The starting design was an antibody Fv set against a DUF4926 domain-containing protein from Methylobacterium, with both of its chains on the target.

Target sequence: MSVVAAFARSSPGSPAEIRELDLVRLAVPVRSDAGQDVPAGAVGTVVGIWAGGSGFEVEFSEPFEALATVRSREISDHQPFHG

Starting design: VH: QVQLVQSGAEVKKPGASVKVSCKASGYTFTGPFIHWVRQAPGQGLEWMGRIIFDKGITKYAPRLQDRVTMTRDTSTSTVYMELSSLRSEDTAVYYCARNTGYDNRSTRVWGQGTTVTVSS VL: DVVMTQSPLSLPVTLGQPASISCKSSQSLLVFGIEEMLNWFQQRPGQSPRRLIYKASNRLSGVPDRFSGSGSGTDFTLKISRVEAEDVGVYYCMQSLQTSRTFGQGTRLEIK

Residues are numbered sequentially along each chain, not by an antibody scheme. Heavy-chain F33, H35, R50 and N99 gathered around the target's acidic E59 and E65, while heavy-chain I52 and K55 rested on target L67. Light-chain V31 and F32 lay on the strands bearing target L23 and V43, and light-chain R51 paired with target E62. All structures and binding effects described here were computed, and none was measured in a laboratory. Each design was compared with the best so far, called the reference.

Given heavy-chain N99L+G101I, the first design was expected to fall short of the starting reference in binding the target. Heavy-chain N99 had rested against target E65, and G101 had grazed target F64. The variant could not be placed reliably, so its contacts were unknown. Hydrophobic bulk may have been hard to fit beside the glutamate, but neither replacement was tested alone.

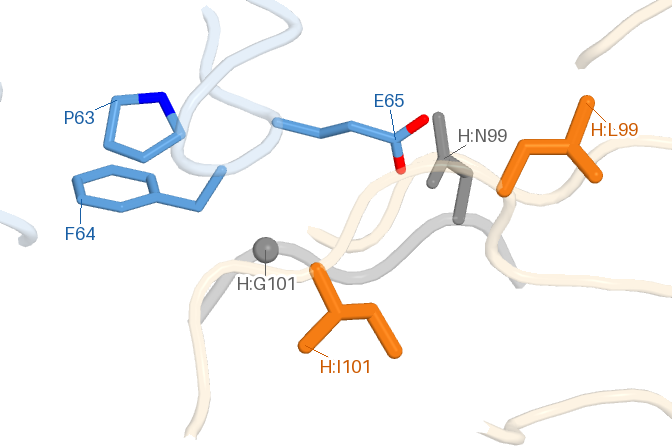
Heavy-chain N99L+G101I near target P63, F64 and E65, with old side chains in gray, new ones in orange and target residues in blue. Only one of the repeated predictions is pictured each time, with dashes for its possible hydrogen bonds; a bond that most other predictions lack is treated as absent in the text.

Heavy-chain F33I+D54S was expected to weaken the complex. In the reference, the ring of heavy-chain F33 lay across target E59, E65 and A66, whereas D54 only brushed target A34. No dependable arrangement emerged afterward, and the loss could not be assigned to either replacement.

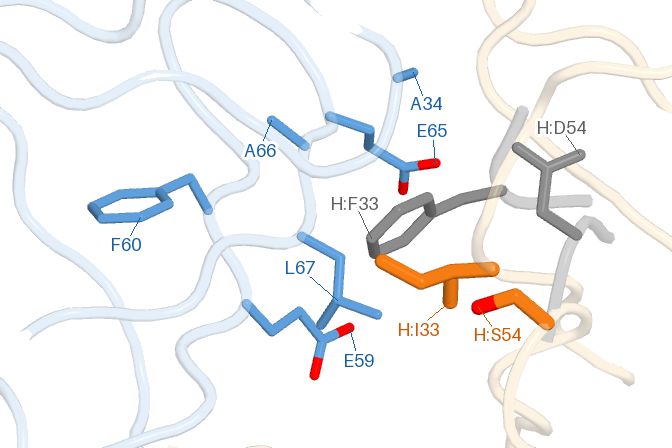
Heavy-chain F33I+D54S with target A34, E59, E65 and A66.

For light-chain R101A, the predicted outcome was essentially no change in affinity. The arginine had made only glancing contact with target S61, and the alanine made none that lasted. A long, charged side chain evidently added little here, and the starting design remained the reference.

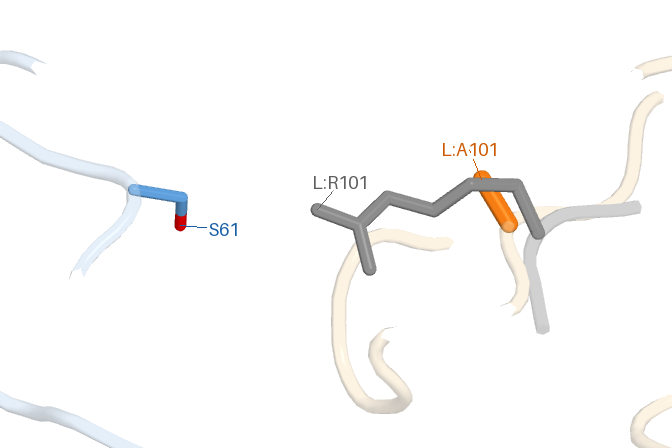
Light-chain R101A beside target S61.

Against the target, the design with heavy-chain G101F and light-chain F32Y was predicted to perform worse than the reference. Light-chain F32 had nestled among target L23, V24, R25, V43, D77, H78 and Q79, with a backbone hydrogen bond to Q79. Heavy-chain G101 had scarcely reached target F64. The variant had no trustworthy pose. An added hydroxyl in a snug site or a ring in place of glycine could each have disturbed the fit.

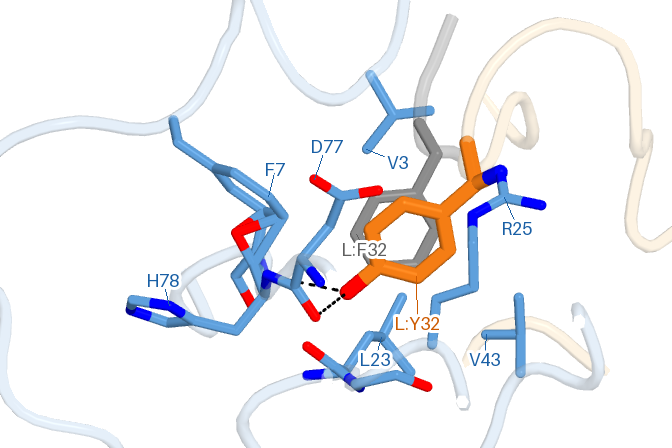
Light-chain F32Y among target L23, R25, V43, H78 and Q79.

Light-chain T99L made the antibody bind far better in the prediction. Threonine had only skimmed target T45 and E59, whereas leucine packed against both. Its longer, nonpolar side chain probably closed a gap over the methyl group of T45 and the carbon stem of E59, for even polar residues offer hydrophobic surface. This design became the reference.

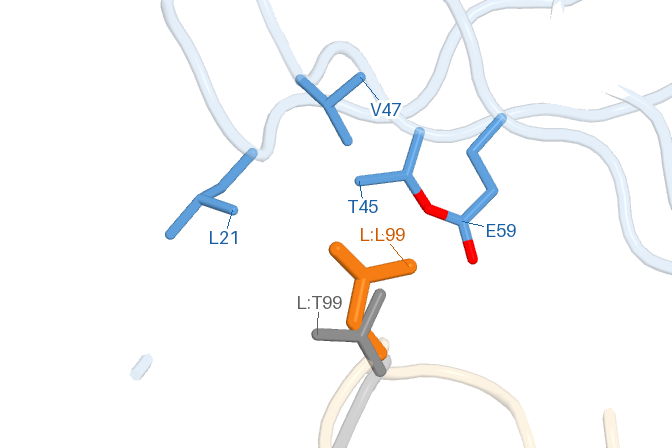
Light-chain T99L with target L21, T45, V47 and E59.

Following heavy-chain F33E+H35Y, modelled binding was sharply reduced. The new glutamate still touched target E65, but it brought negative charge close to both E59 and E65, where a neutral ring had been. The tyrosine hardly met E65 and lacked the hydrogen bond that histidine had made to it. A few contacts appeared elsewhere, while light-chain V31 lost target V43 and light-chain L99 lost target E59. Charge repulsion and the missing hydrogen bond were both plausible causes.

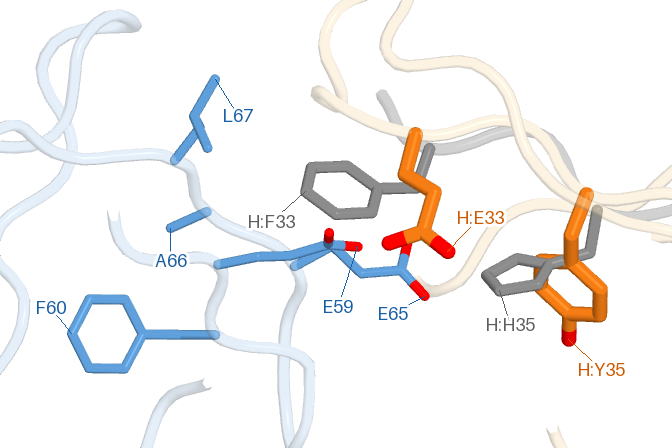
Heavy-chain F33E+H35Y with target E59, E65 and A66.

With heavy-chain N99Y+G101Y, the design was expected to bind less well than the reference. Heavy-chain Y101 packed on target F64, which glycine had merely grazed. Heavy-chain Y99 stayed against target E65 but gave up the hydrogen bond that asparagine made in this reference. The extra aromatic contact apparently did not repay the loss of that bond or of glycine's backbone freedom.

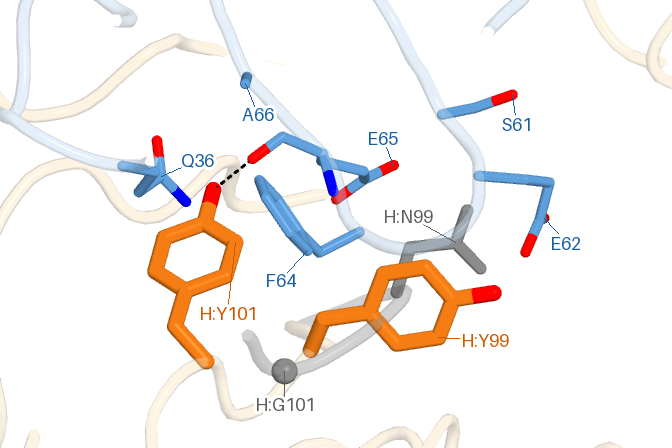
Heavy-chain N99Y+G101Y near target F64 and E65, with the old binder laid onto the new pose.

Heavy-chain F33Y together with light-chain V31L was expected to weaken the complex greatly. Heavy-chain F33 had covered target E59, E65 and A66, and light-chain V31 had sat on target L23 and V43. The new design found no reliable placement. Both replacements were conservative, yet each enlarged a side chain already in contact, so crowding at either site was possible.

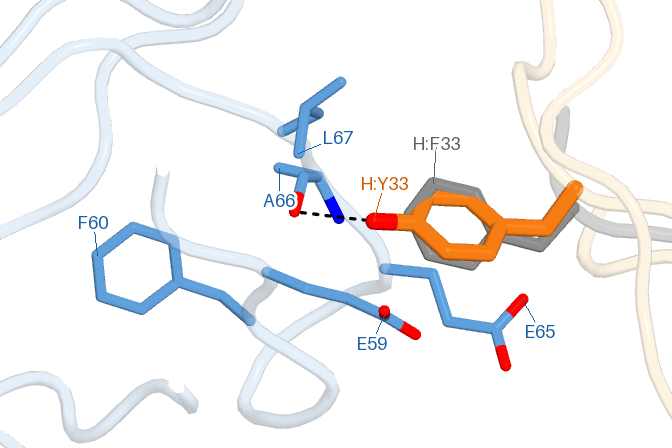
Heavy-chain F33Y with target E59, E65, A66 and L67.

For heavy-chain F33I alone, predicted affinity was about unchanged. Isoleucine kept the packing on target E59 and E65, though not on A66. Heavy-chain N99 gained a backbone hydrogen bond to E65, while packing was lost between heavy-chain K55 and target D33 and between light-chain L99 and target E59. An aromatic ring therefore seemed dispensable. This cast suspicion on D54S in the earlier pair, although that pair had been tested on a different reference. The isoleucine was not carried forward.

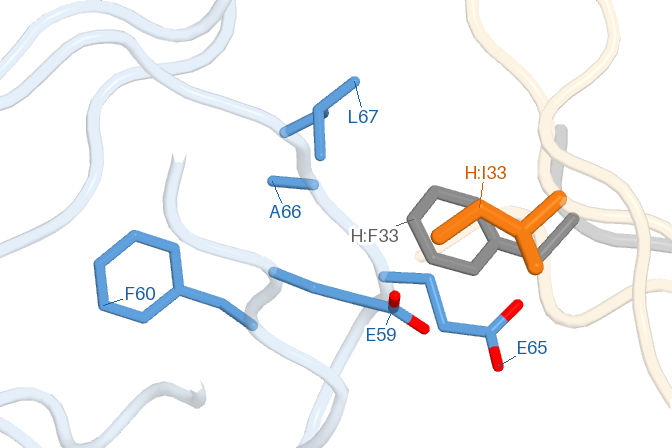
Heavy-chain F33I with target E59, E65 and A66.

The light-chain F32L+L99N design was computed to perform far worse than the reference. Light-chain L32 retained most of the ring's neighbors and added a backbone hydrogen bond to target R25, but no longer reached target L23. Light-chain N99 lay against target L21 instead of T45 and E59, and light-chain Q98 lost its hydrogen bond to the backbone of target H82. Hydrophobic packing had thinned at both sites, which probably explained the fall, though the share of each was unknown.

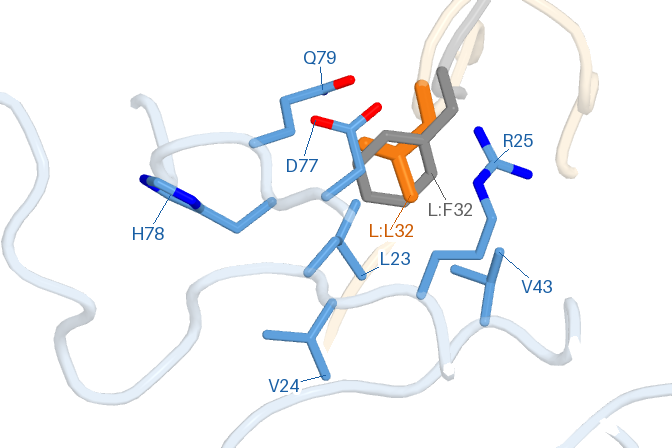
Light-chain F32L among target L23, R25, V43 and Q79.

Heavy-chain S106F+T107M made the antibody a better binder in the prediction. Neither original residue had held a steady contact with the target. Afterward, heavy-chain F106 packed on target E65, while M107 still had no lasting partner. The ring's new contact was the likelier source of the gain, but an effect of methionine on the loop could not be excluded. Both replacements entered the reference.

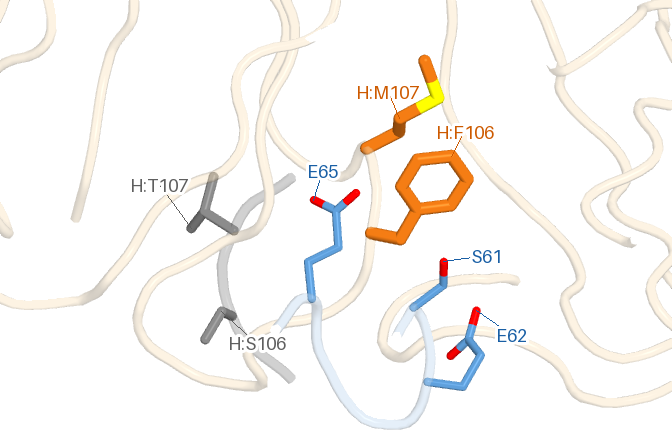
Heavy-chain S106F+T107M near target S61, E62 and E65, with the old binder laid onto the new pose.

Following heavy-chain R50S and light-chain E35D, predicted binding was greatly reduced. Heavy-chain R50 had formed a salt bridge with target E59, whereas light-chain E35 had only brushed target G41 and V43. No convincing pose remained. Serine has neither the reach nor the charge to keep such a bridge, which made it the stronger suspect.

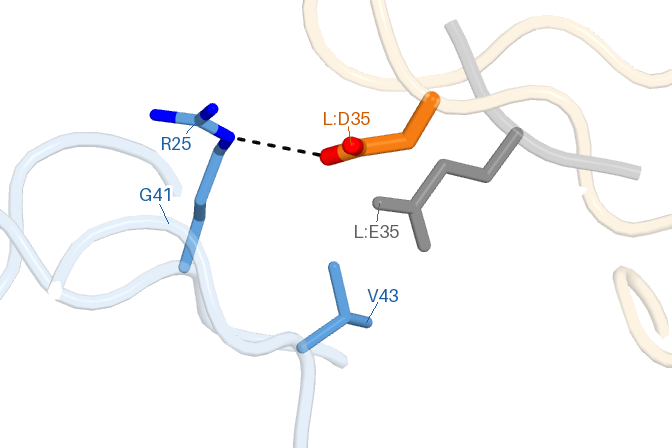
Light-chain E35D near target R25, G41 and V43.

Given heavy-chain Y102G+R105S, the design was expected to surpass the reference in binding. Heavy-chain Y102, which touched target Q36 at the start, had no stable contact in this reference, and the glycine lightly met target P63 and F64. The serine gave up the salt bridge from heavy-chain R105 to target E62 and made no steady contact itself. Between them, however, heavy-chain N104 gained a hydrogen bond to E62 and a backbone-to-backbone hydrogen bond with P63. Smaller side chains may have let the loop settle closer, benefiting a residue that was never replaced. The pair was carried forward.

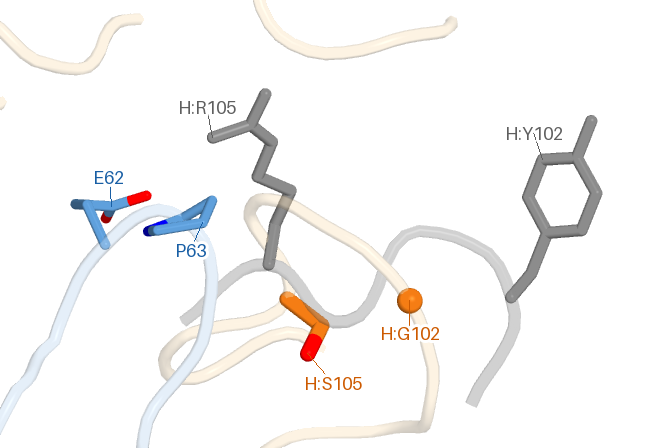
Heavy-chain Y102G+R105S beside target E62 and P63.

Heavy-chain N99H+M107K was expected to weaken the complex severely. Histidine packed on target E65 much as asparagine had, and lysine lost only methionine's faint touch on that residue. The larger changes lay nearby: heavy-chain N104 lost its bonds to target E62 and P63, and heavy-chain F106 came away from E65. One or both replacements seemed to have unseated the loop, and the added positive charge found no steady acidic partner.

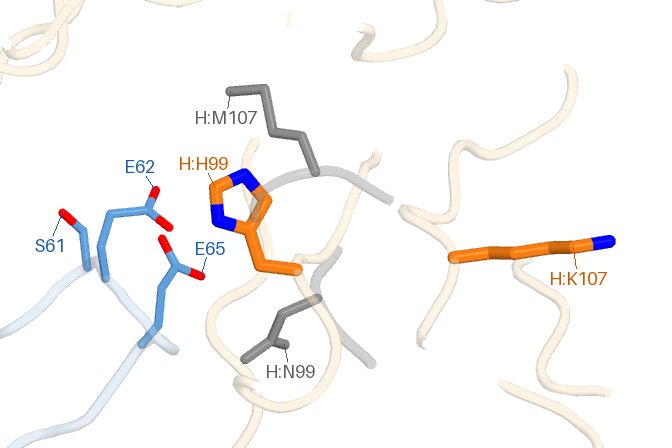
Heavy-chain N99H+M107K with target S61, E62 and E65.

For light-chain E35D alone, the prediction was no appreciable change in affinity. Glutamate had just reached target V43, and the shorter aspartate held no persistent contact. The reference was kept. This indifference pointed to heavy-chain R50S as the main liability when the two were combined.

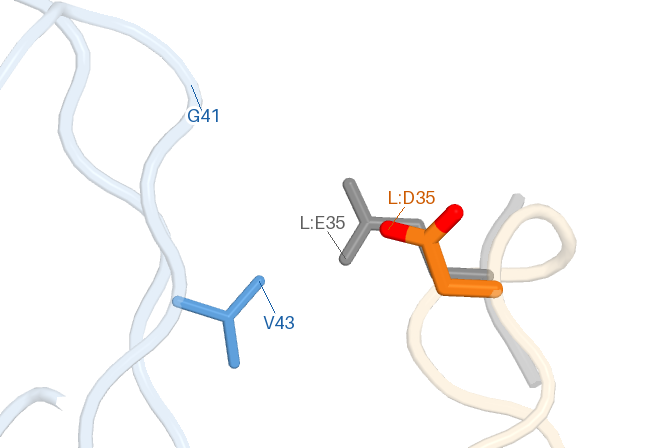
Light-chain E35D beside target G41 and V43.

Against the target, the heavy-chain R50I design was predicted to perform far worse than the reference. Isoleucine could not reproduce arginine's salt bridge with target E59, and the complex could no longer be modelled with confidence. As a lone replacement, it gave direct evidence that the arginine mattered, most likely through that pairing of charges.

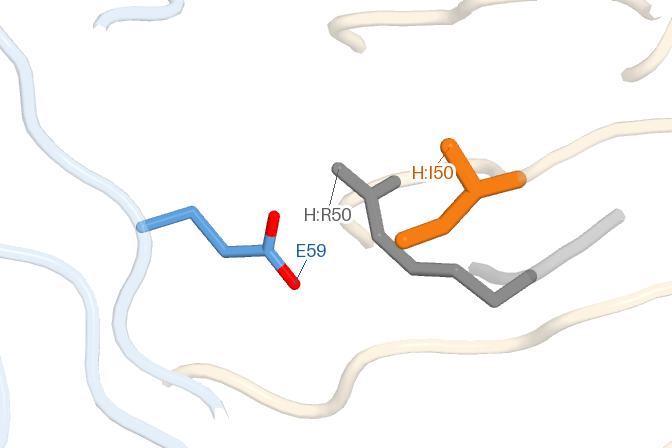
Heavy-chain R50I beside target E59.

The best design overall carried light-chain T99L and heavy-chain Y102G+R105S+S106F+T107M. It was predicted to bind far better than the start, with a confidently modelled interface.

Final design: VH: QVQLVQSGAEVKKPGASVKVSCKASGYTFTGPFIHWVRQAPGQGLEWMGRIIFDKGITKYAPRLQDRVTMTRDTSTSTVYMELSSLRSEDTAVYYCARNTGGDNSFMRVWGQGTTVTVSS VL: DVVMTQSPLSLPVTLGQPASISCKSSQSLLVFGIEEMLNWFQQRPGQSPRRLIYKASNRLSGVPDRFSGSGSGTDFTLKISRVEAEDVGVYYCMQSLQLSRTFGQGTRLEIK

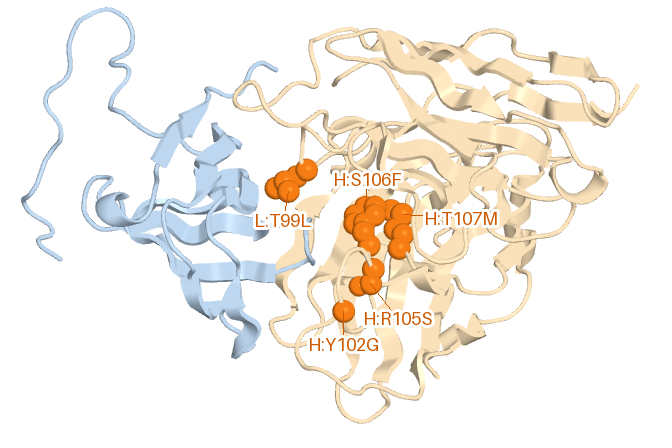
The whole final complex, with the target in pale blue, the binder in pale orange and the side chains that differ from the start as orange spheres.

The predictions favored a binder that met the target's acidic stretch from E59 to E65 with well-placed polar partners and nonpolar cover. The polar partners were an arginine at heavy-chain 50 for target E59, heavy-chain H35 for E65, and light-chain R51 and heavy-chain N104 for E62. The cover came from leucine at light-chain 99, phenylalanine or isoleucine at heavy-chain 33, and phenylalanine at heavy-chain 106, introduced with M107. Small residues at heavy-chain 102 and 105 were favored as a pair. On the strands around target L23 and V43, light-chain V31 and F32 were best retained, although they were only replaced in combinations.

The predictions disfavored removing heavy-chain R50. They also went against combinations that put negative charge beside target E59 and E65, enlarged heavy-chain N99 or G101, or made light-chain 99 polar again. Shortening light-chain E35 or R101, which had only fleeting contacts when replaced, made little difference.